# Substitutions in a minibinder against a DUF402 domain-containing protein

The target is a DUF402 domain-containing protein from Acidobacteriota.

Target sequence: MFNPLPSPLIVRACKFDGSLHRSWRAELVRQDSSLLVLDAMFEAEVNHQLMGTIARGTVSLEYYWLDRWYNIFRFINPDGELRNYYCNVNMPPTLDGEVLSYIDLDIDVLVEPDFSYKVLDQDEFEENAERYNYPEHVRRNARQAVTELIELIEDRKFPFND

Starting binder sequence: QTVTTNISLPEMDGVLYEVTVKEDEDGDEKEYEVFLYDENGNPVGEATEDQIEYILSEMNIDPDDYDSIQDALEELYKNMTPI

Structure prediction before any mutation:
């Protein structure tokens, strides 16, 4: 077995204009071809309009693909129970050294433990596409990402199957 | 009370920063402090005002949009979680 170095990664979530919006520390726990799985934690309580209070100590197990237009966060309560999934539509991320960066494209998919789901902020995406004049390929891939996420959820495919 | 989060800034070559919030006994007043760590995780010290301004700029937080640097640091702190 290789002895992995301590490898904290920094995640940088950016807006379409390249400006940094959110950033947090995580650890790379699995890497398979284009897939990166990061282990992060809510180090502070968050009050979210739709998800409610996310407790300090909630685990964020984050699935990123270097060639896909979405990522998937699996939130696990401090007691070890599944809280929910939160999927972001994004441009494919880049890994540069110990920094993983992606451009968020507004659309999110919230998935409950019973795998019911809700697609969020599609109207915000359409507004920003006009405001920032998203290239046609960005618009096409973002919409396709939503379709692909829904198929994964409904068919219980990885990472929604465990 | 101290709540801690970290971020690495590439232009500060292996330097991490941690935002710490300190509340008084009643929880009425908050003070945010920024501490730096080197690439090996060793404490470097408290960030200077110039370093804080650089960090805020990198997070797209303009301190001129806030009543105080403390309010700007509160915004920084809020943006250091996955959601």
């Amino acid at each position: 077995m290789f002895n992995p170095l301590p490898s904290p990664l920094i995640v940088r979530a950016c807006k379409f204009d390249g400006s940094l919006h959110r950033s947090w520390r995580a650890e790379l726990v699995r890497q398979d071809s284009s897939l990166l799985v990061l282990d992060a934690m809510f180090e502070a309580e968050v009050n979210h309009q739709l998800m409610g209070t996310i407790a300090r100590g909630t685990v964020s197990l984050e699935y990123y693909w270097l060639d896909r237009w979405y990522n998937i966060f699996r939130f696990i309560n401090p007691d070890g129970e599944l809280r929910n999934y939160y999927c972001n539509v994004n441009m494919p991320p880049t890994l540069d050294g110990e920094v993983l960066s992606y451009i968020d494209l507004d659309i999110d998919v919230l998935v409950e433990p019973d795998f019911s789901y809700k697609v969020l902020d599609q109207d915000e995406f359409e507004e920003n596409a006009e405001r920032y004049n998203y290239p046609e390929h960005v618009r096409r891939n973002a919409r396709q990402a939503v379709t692909e996420l829904i198929e994964l959820i409904e068919d219980r495919k990885f990472p929604f199957n465990d | 009370q101290t709540v801690t989060t970290n971020i690495s800034l590439p232009e500060m070559d292996g330097v991490l920063y941690e935002v710490t919030v300190k509340e008084d006994e009643d929880g009425d007043e908050k003070e945010y402090e920024v501490f730096l760590y080197d690439e090996n995780g060793n404490p470097v010290g408290e960030a200077t005002e110039d370093q804080i301004e650089y960090i805020l700029s990198e997070m797209n937080i303009d301190p001129d949009d806030y009543d105080s640097i403390q309010d700007a640091l509160e915004e920084l702190y809020k943006n250091m979680t996955p959601i």

All structures and outcomes here are computed predictions, not experimental measurements.

## 1. Positions 79 and 81

With arginine in place of Asn79 and serine in place of Thr81, the binder's predicted affinity rises. Arg79, in the second helix, keeps the backbone-to-backbone hydrogen bond with target Ser23, and its longer side chain adds packing against target His21 and Arg22.

In the following loop, Ser81 retains threonine's backbone hydrogen bond to target Arg22 and its contact with Phe42, but gives up another bond to Arg22 and the contact with Val46. Binder Pro82 also loses target Ser60. Arginine's reach may outweigh these losses, although the two effects cannot be separated. This mutant becomes the parent.

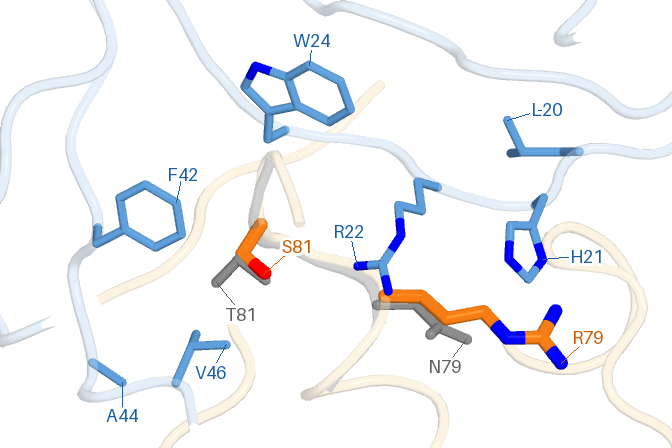
Arginine in place of Asn79 and serine in place of Thr81, with old side chains gray, new ones orange and target residues, including His21, Arg22, Phe42 and Val46, blue. Here and below, any dashes link polar atoms that lie close in one sampled model; the discussion ignores those that don't recur across predictions.

## 2. Positions 59 and 82

Glutamate in place of Met59, together with valine in place of Pro82, makes predicted affinity fall sharply. In the parent, Met59 of the first helix lies against target Leu20 and Arg22, while Pro82 sits among target Trp24, Phe42 and Phe73. The mutant cannot be placed reliably on the target. A charge beside leucine or the loss of proline's rigid ring could each be responsible, and neither substitution is kept.

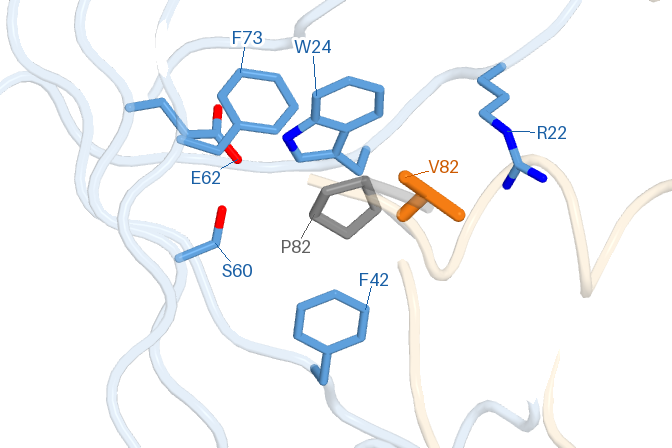
Valine in place of Pro82, laid onto the parent's pose near target Trp24, Phe42, Ser60 and Phe73.

## 3. Positions 59 and 83

This mutant carries arginine in place of Met59 and glutamate in place of Ile83, and the modelled interface deteriorates severely. Ile83, the binder's terminal residue, normally fills a largely hydrophobic pocket formed by target Phe42, His48, Met51, Phe75 and Tyr86. Burying glutamate there is probably costly, and Arg59 might repel target Arg22. No dependable bound structure emerges to check either idea, and the parent stands.

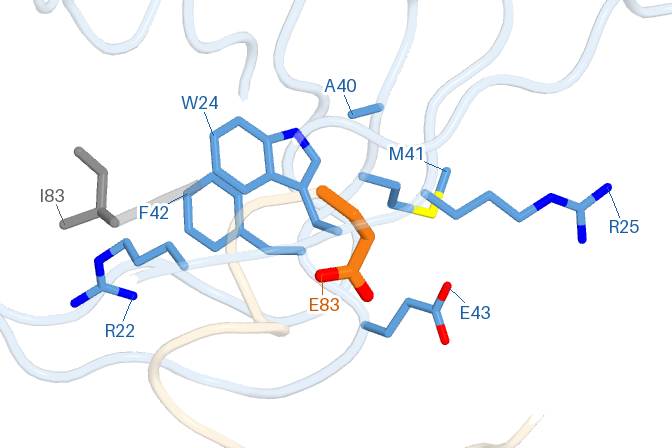
Glutamate in place of Ile83, superimposed on the parent's pose, with target residues including Arg22, Trp24 and Phe42.

## 4. Positions 5 and 79

Alanine in place of Thr5 and asparagine in place of Arg79 leave predicted affinity about level. Restoring asparagine preserves the backbone bond to target Ser23 but removes the packing on His21 and Arg22. Meanwhile, in the binder's first strand, Ala5 meets target Ser23, where threonine had no consistent partner, and binder Asn6 gains target Ile10. The gains and losses may cancel. The parent is retained.

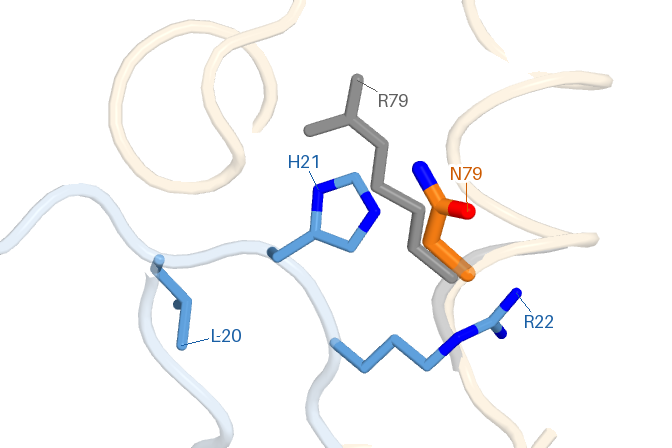
Asparagine in place of Arg79, beside target Leu20, His21 and Arg22.

## 5. Position 3

With glutamate in place of Val3, the modelled interface is essentially unchanged. Neither side chain at this first-strand position makes lasting contact with the target, which probably explains why a new charge matters so little. The substitution is not carried forward.

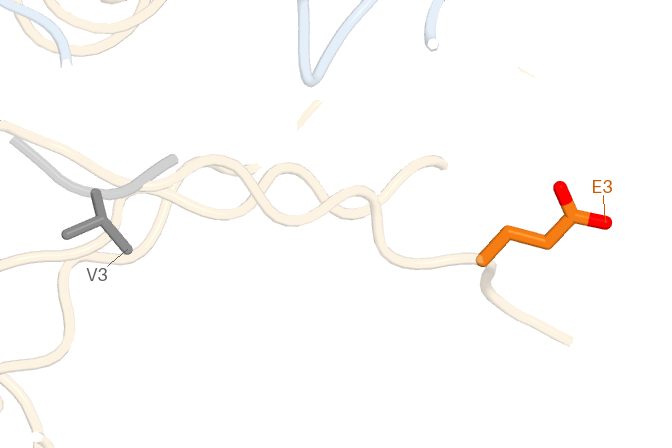
Glutamate in place of Val3, with the parent laid onto the new pose and no target residue close enough to draw.

## 6. Positions 59 and 80

Pairing glutamine in place of Met59 with phenylalanine in place of Met80 brings a large fall in predicted affinity. The mutant has no trustworthy bound arrangement, so only the parent's contacts offer clues. Glutamine is a more polar partner for target Leu20 than methionine is. Met80, in the second helix, only grazes target Ser23 and Trp24, and a rigid ring may fit poorly there. Both substitutions are dropped.

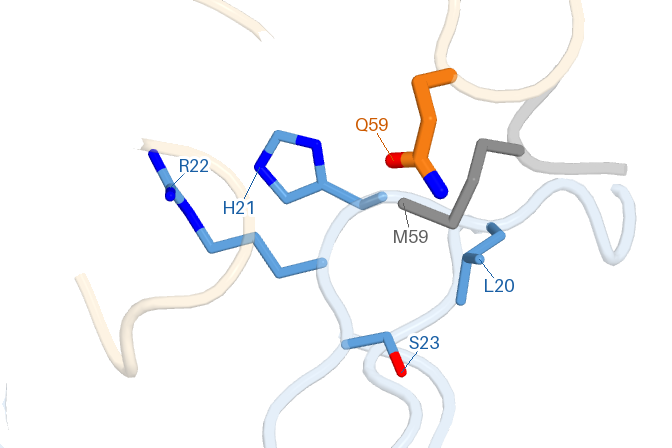
Glutamine in place of Met59, near target Leu20, His21, Arg22 and Ser23.

## 7. Positions 5 and 11

Alanine in place of Thr5 returns, now with leucine in place of Glu11, and the modelled interface improves. Ala5 just brushes target Ala44, and position 11, also in the first strand, has no persistent target contact before or after. These contacts do not explain the gain, which might instead come from how the strand settles within the binder. Both substitutions enter the new parent.

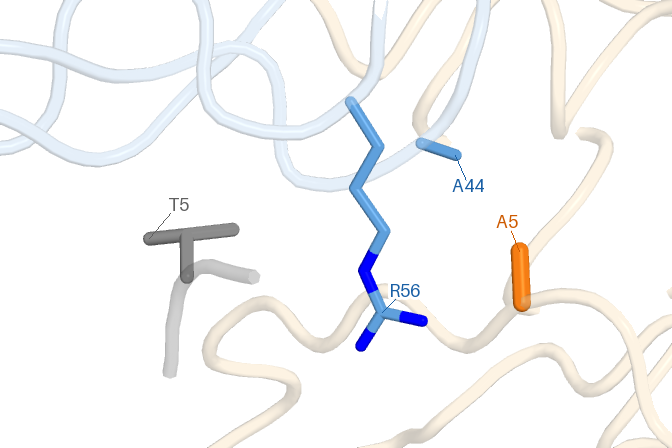
Alanine in place of Thr5, with the earlier binder laid onto the new pose near target Ala44 and Arg56.

## 8. Positions 82 and 83

With valine in place of Pro82 and histidine in place of Ile83, predicted affinity falls steeply. The parent's Pro82 rests against target Trp24, Phe42, Ser60 and Phe73, while Ile83 occupies the adjoining pocket and bonds through its backbone to target Arg22. The mutant's position on the target is uncertain. A more flexible loop ending in a polar ring plausibly suits this aromatic surface less well. The parent stays.

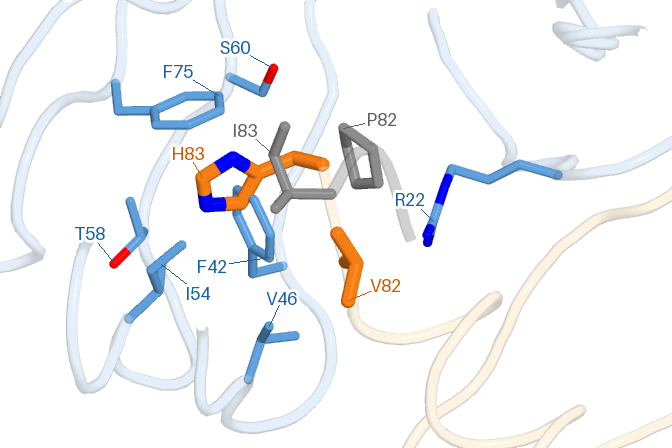
Histidine in place of Ile83 and valine in place of Pro82, laid onto the parent's pose, with target residues including Arg22, Phe42, Ser60 and Phe75.

## 9. Position 83

Arginine in place of Ile83, on its own, causes the modelled interface to deteriorate greatly. Arg83 still touches target Phe42, Met51, Phe75 and Tyr86, and even adds a hydrogen bond to Asn88 and a salt bridge with Asp108. However, it loses target His48 and the backbone bond to Arg22, and brings its positive charge close to that same arginine. Binder Pro82 also loses target Phe73. The new polar contacts apparently cannot repay the repulsion and disturbed packing, so Ile83 is kept.

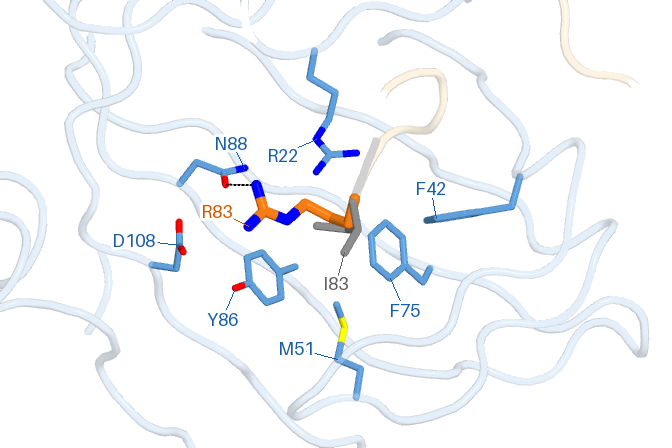
Arginine in place of Ile83, among target Arg22, Phe42, Met51, Phe75, Tyr86, Asn88 and Asp108.

## 10. Position 77

Phenylalanine in place of Tyr77 makes predicted affinity rise substantially. This second-helix residue packs against target Ala44 both before and after, so the contacts alone do not account for the gain. The substitution removes only a hydroxyl group. One possibility is that a wholly nonpolar ring sits more easily beside alanine, with no hydroxyl to strip of water. The mutant becomes the parent.

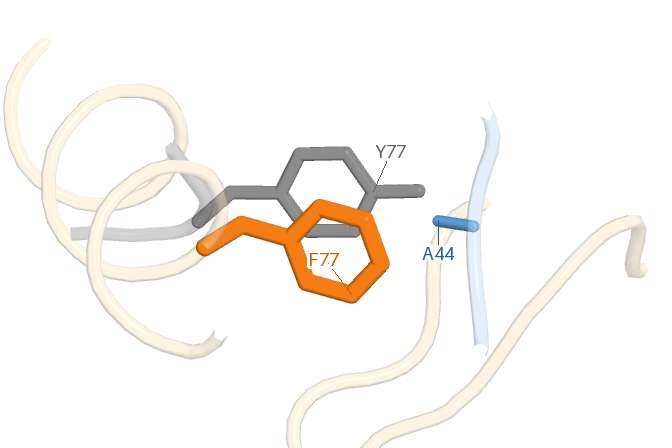
Phenylalanine in place of Tyr77, next to target Ala44.

## 11. Position 79

With glutamate in place of Arg79, the modelled interface deteriorates markedly. The backbone bond to target Ser23 survives and binder Met59 gains a contact with that serine, but the packing on target His21 disappears. Glutamate is both shorter than arginine and opposite in charge, and either difference could matter. Arg79 stays.

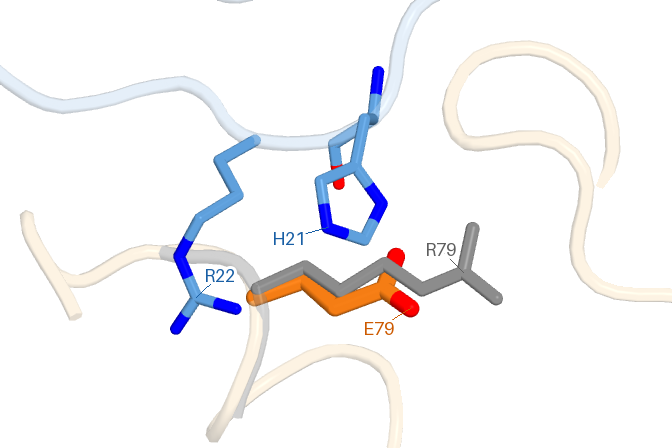
Glutamate in place of Arg79, beside target His21 and Arg22.

## 12. Position 80

The substitution is tryptophan in place of Met80, and predicted affinity falls far below the parent's. Where methionine only skims the surface, tryptophan presses on target Ser23, Trp24 and Arg25, and binder Ser81 gains a hydrogen bond to target Arg22. Yet binder Ala5, Ile7 and Leu9 lose their respective contacts with target Ala44, Glu43 and Trp24. The bulky ring seems to win local packing by displacing the first strand. It is not adopted.

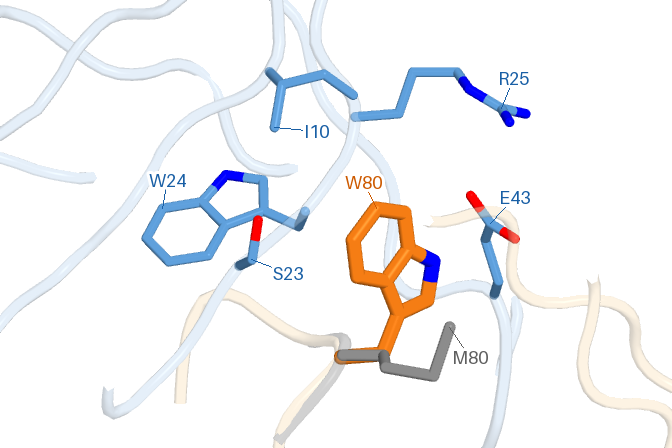
Tryptophan in place of Met80, with target Ile10, Ser23, Trp24, Arg25 and Glu43.

## 13. Positions 8 and 83

Glutamate in place of Ser8 accompanies tryptophan in place of Ile83, and the modelled interface deteriorates badly. Glu8 loses serine's faint contact with target Arg25. Trp83 keeps all of isoleucine's partners and also reaches target Val46 and Ile54. Elsewhere, binder Thr4 loses its backbone hydrogen bond to target Arg56, and Ala5 and Ile7 leave target Ala44 and Glu43. Either an overfilled pocket or the new charge could be shifting the strand. The parent is unchanged.

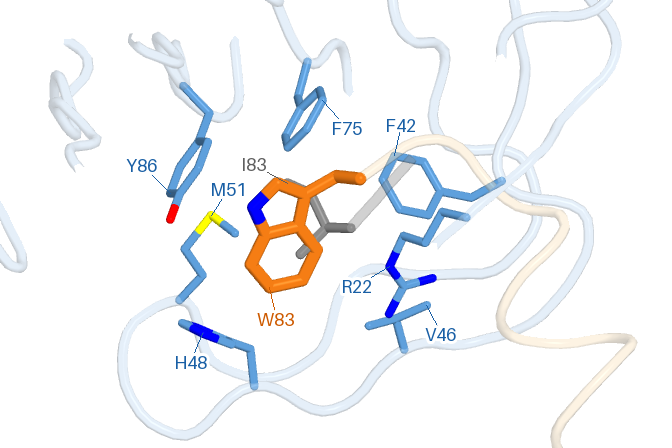
Tryptophan in place of Ile83, among target Arg22, Phe42, Val46, His48, Met51, Phe75 and Tyr86.

## 14. Positions 7 and 79

Given valine in place of Ile7 and glutamine in place of Arg79, predicted affinity falls by a wide margin. The shorter Val7 scarcely reaches target Glu43, and Gln79 holds the backbone bond to target Ser23 without packing on His21. Binder Ala5 loses target Ala44, although Ile83 picks up target Ile54. Thinner packing at both substituted sites may contribute, and neither change is kept.

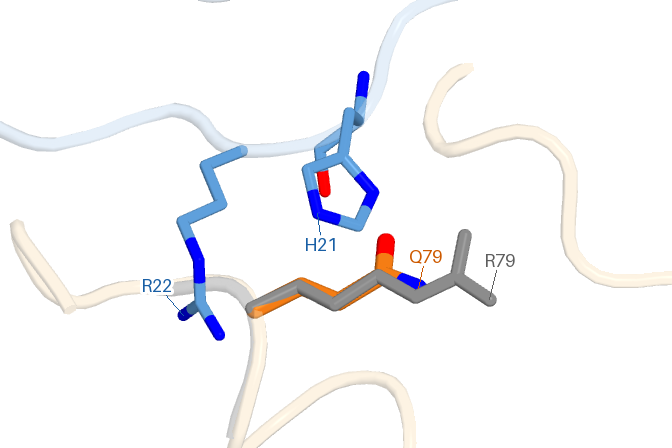
Glutamine in place of Arg79, near target His21 and Arg22.

## 15. Positions 10 and 79

This mutant has alanine in place of Pro10 and leucine in place of Arg79, and its modelled interface deteriorates sharply. Binder Ala10 lacks proline's contact with target Ile10, while Leu79 keeps the bond to target Ser23 but loses His21. Binder Thr4, Ala5 and Ile7 also let go of their partners. The loosening extends along the first strand and cannot be assigned to either substitution alone. The parent remains.

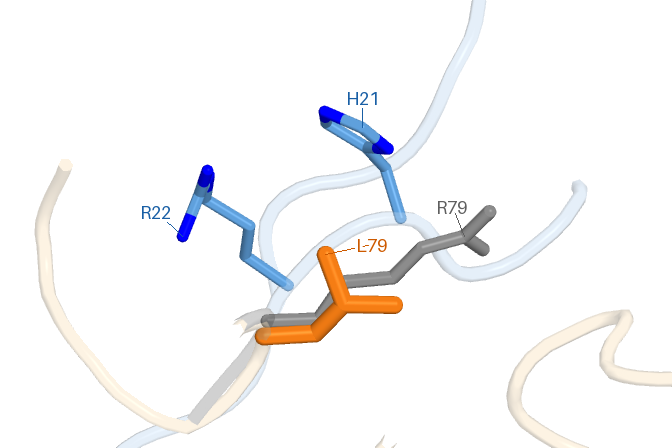
Leucine in place of Arg79, with target His21 and Arg22.

## 16. Positions 9 and 59

Serine in place of Leu9 and alanine in place of Met59 produce a steep fall in predicted affinity. Leu9 lies against target Ser23 and Trp24, whereas serine finds no stable contact. Ala59 loses target Arg22 and hardly reaches Leu20. Binder Ala5, Arg79 and Pro82 also lose target Ala44, His21 and Ser60, respectively. Trimming both hydrophobic side chains probably removes support for the wider interface, and the mutant is set aside.

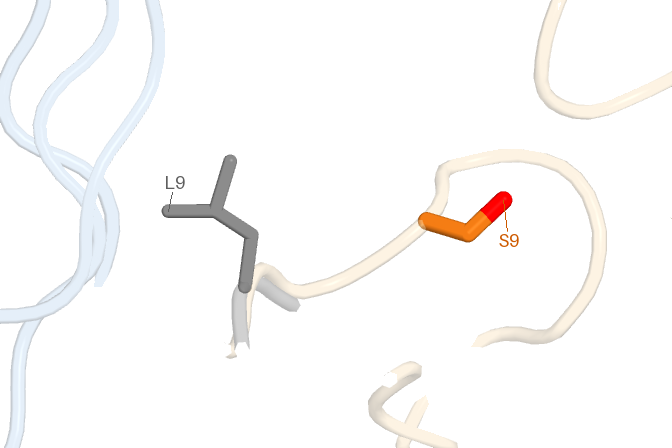
Serine in place of Leu9, with the parent laid onto the new pose and no target residue near enough to show.

## 17. Positions 59 and 60

With tyrosine in place of Met59 and tryptophan in place of Asn60, predicted affinity falls. Tyr59 keeps target Leu20 but loses Arg22. In the adjacent loop, Trp60 retains asparagine's contact with target Ser19 and adds Asp17. Binder Ile83 gains target Ile54, while Pro82 loses target Ser60. Rigid rings may follow this surface less closely than the original side chains, despite the added contacts. Neither is carried forward.

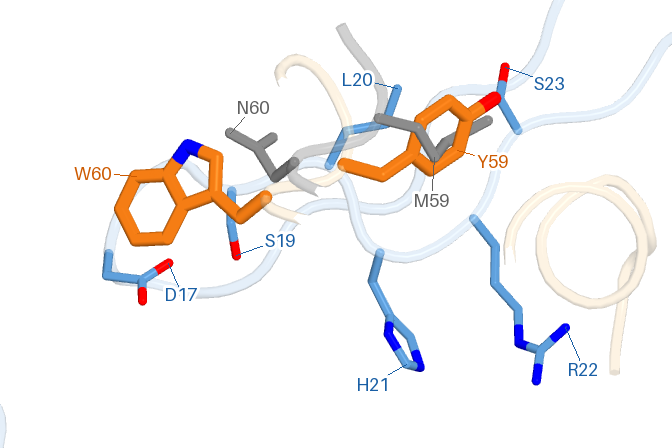
Tyrosine in place of Met59 and tryptophan in place of Asn60, with target residues including Asp17, Ser19, Leu20 and Arg22.

## 18. Position 79

When leucine in place of Arg79 is the only substitution, the modelled interface deteriorates severely. Leu79 keeps the backbone bond to target Ser23 but packs on Arg22 instead of His21. Binder Thr4, Ala5 and Ile7 lose their usual partners, while Ile7 meets target Ser23, Ser8 meets target Ile10, and Glu18 forms a salt bridge with target Arg25. This rearrangement suggests that arginine helps position the parent in a way hydrophobic bulk does not. Arg79 is retained.

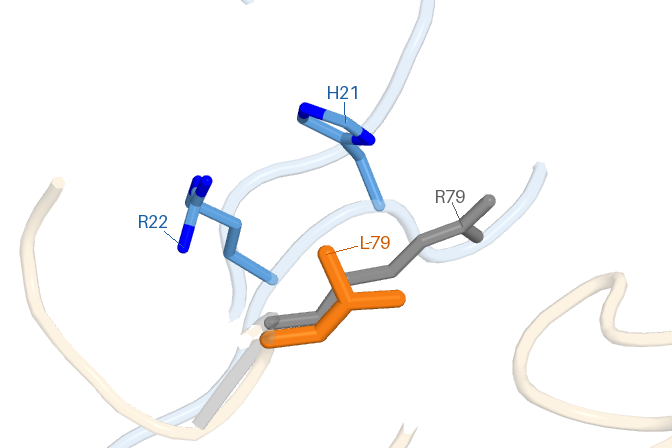
Leucine in place of Arg79, beside target His21 and Arg22.

## The resulting design

The best design is mutant 10, with predicted affinity far above that of the starting binder and a confidently modelled interface. It carries Ala5, Leu11, Phe77, Arg79 and Ser81.

Final binder sequence: QTVTANISLPLMDGVLYEVTVKEDEDGDEKEYEVFLYDENGNPVGEATEDQIEYILSEMNIDPDDYDSIQDALEELFKRMSPI

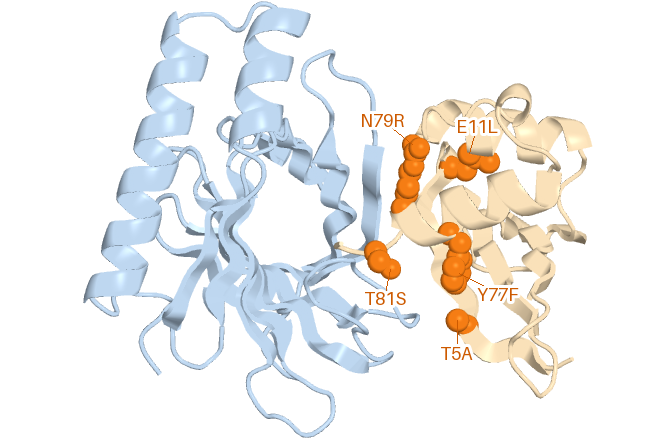
The whole final complex, with the target pale blue, the binder pale orange and the side chains that differ from the start as orange spheres.

## What this target wants from a binder

The predictions favor a compact, nonpolar end to the binder. Pro82 lies against target Trp24, Phe42 and Phe73, and Ile83 fills the pocket lined by target Phe42, His48, Met51, Phe75 and Tyr86. Arginine at position 83 is strongly disfavored even with a salt bridge. The other replacements at 82 and 83 also fare poorly, though each occurs only in a double mutant.

Backbone hydrogen bonds align this segment, linking binder Lys78, Ser81 and Ile83 to target Arg22, and Arg79 to target Ser23. At position 79 the models prefer arginine to glutamate or leucine, possibly for its reach to target His21. That contact is not always essential, since asparagine paired with Ala5 holds level in an earlier parent.

Around this core, the predictions favor phenylalanine over tyrosine at 77, facing target Ala44, and flexible methionine over aromatic bulk at 80. They also support keeping Met59 against target Leu20 and Arg22, and the nonpolar Ile7, Leu9 and Pro10 along the binder's first strand, although none of these is varied alone. The changes to avoid are charge in the terminal pocket, trimmed hydrophobic contacts, and large side chains that add local packing while the first strand loses its hold.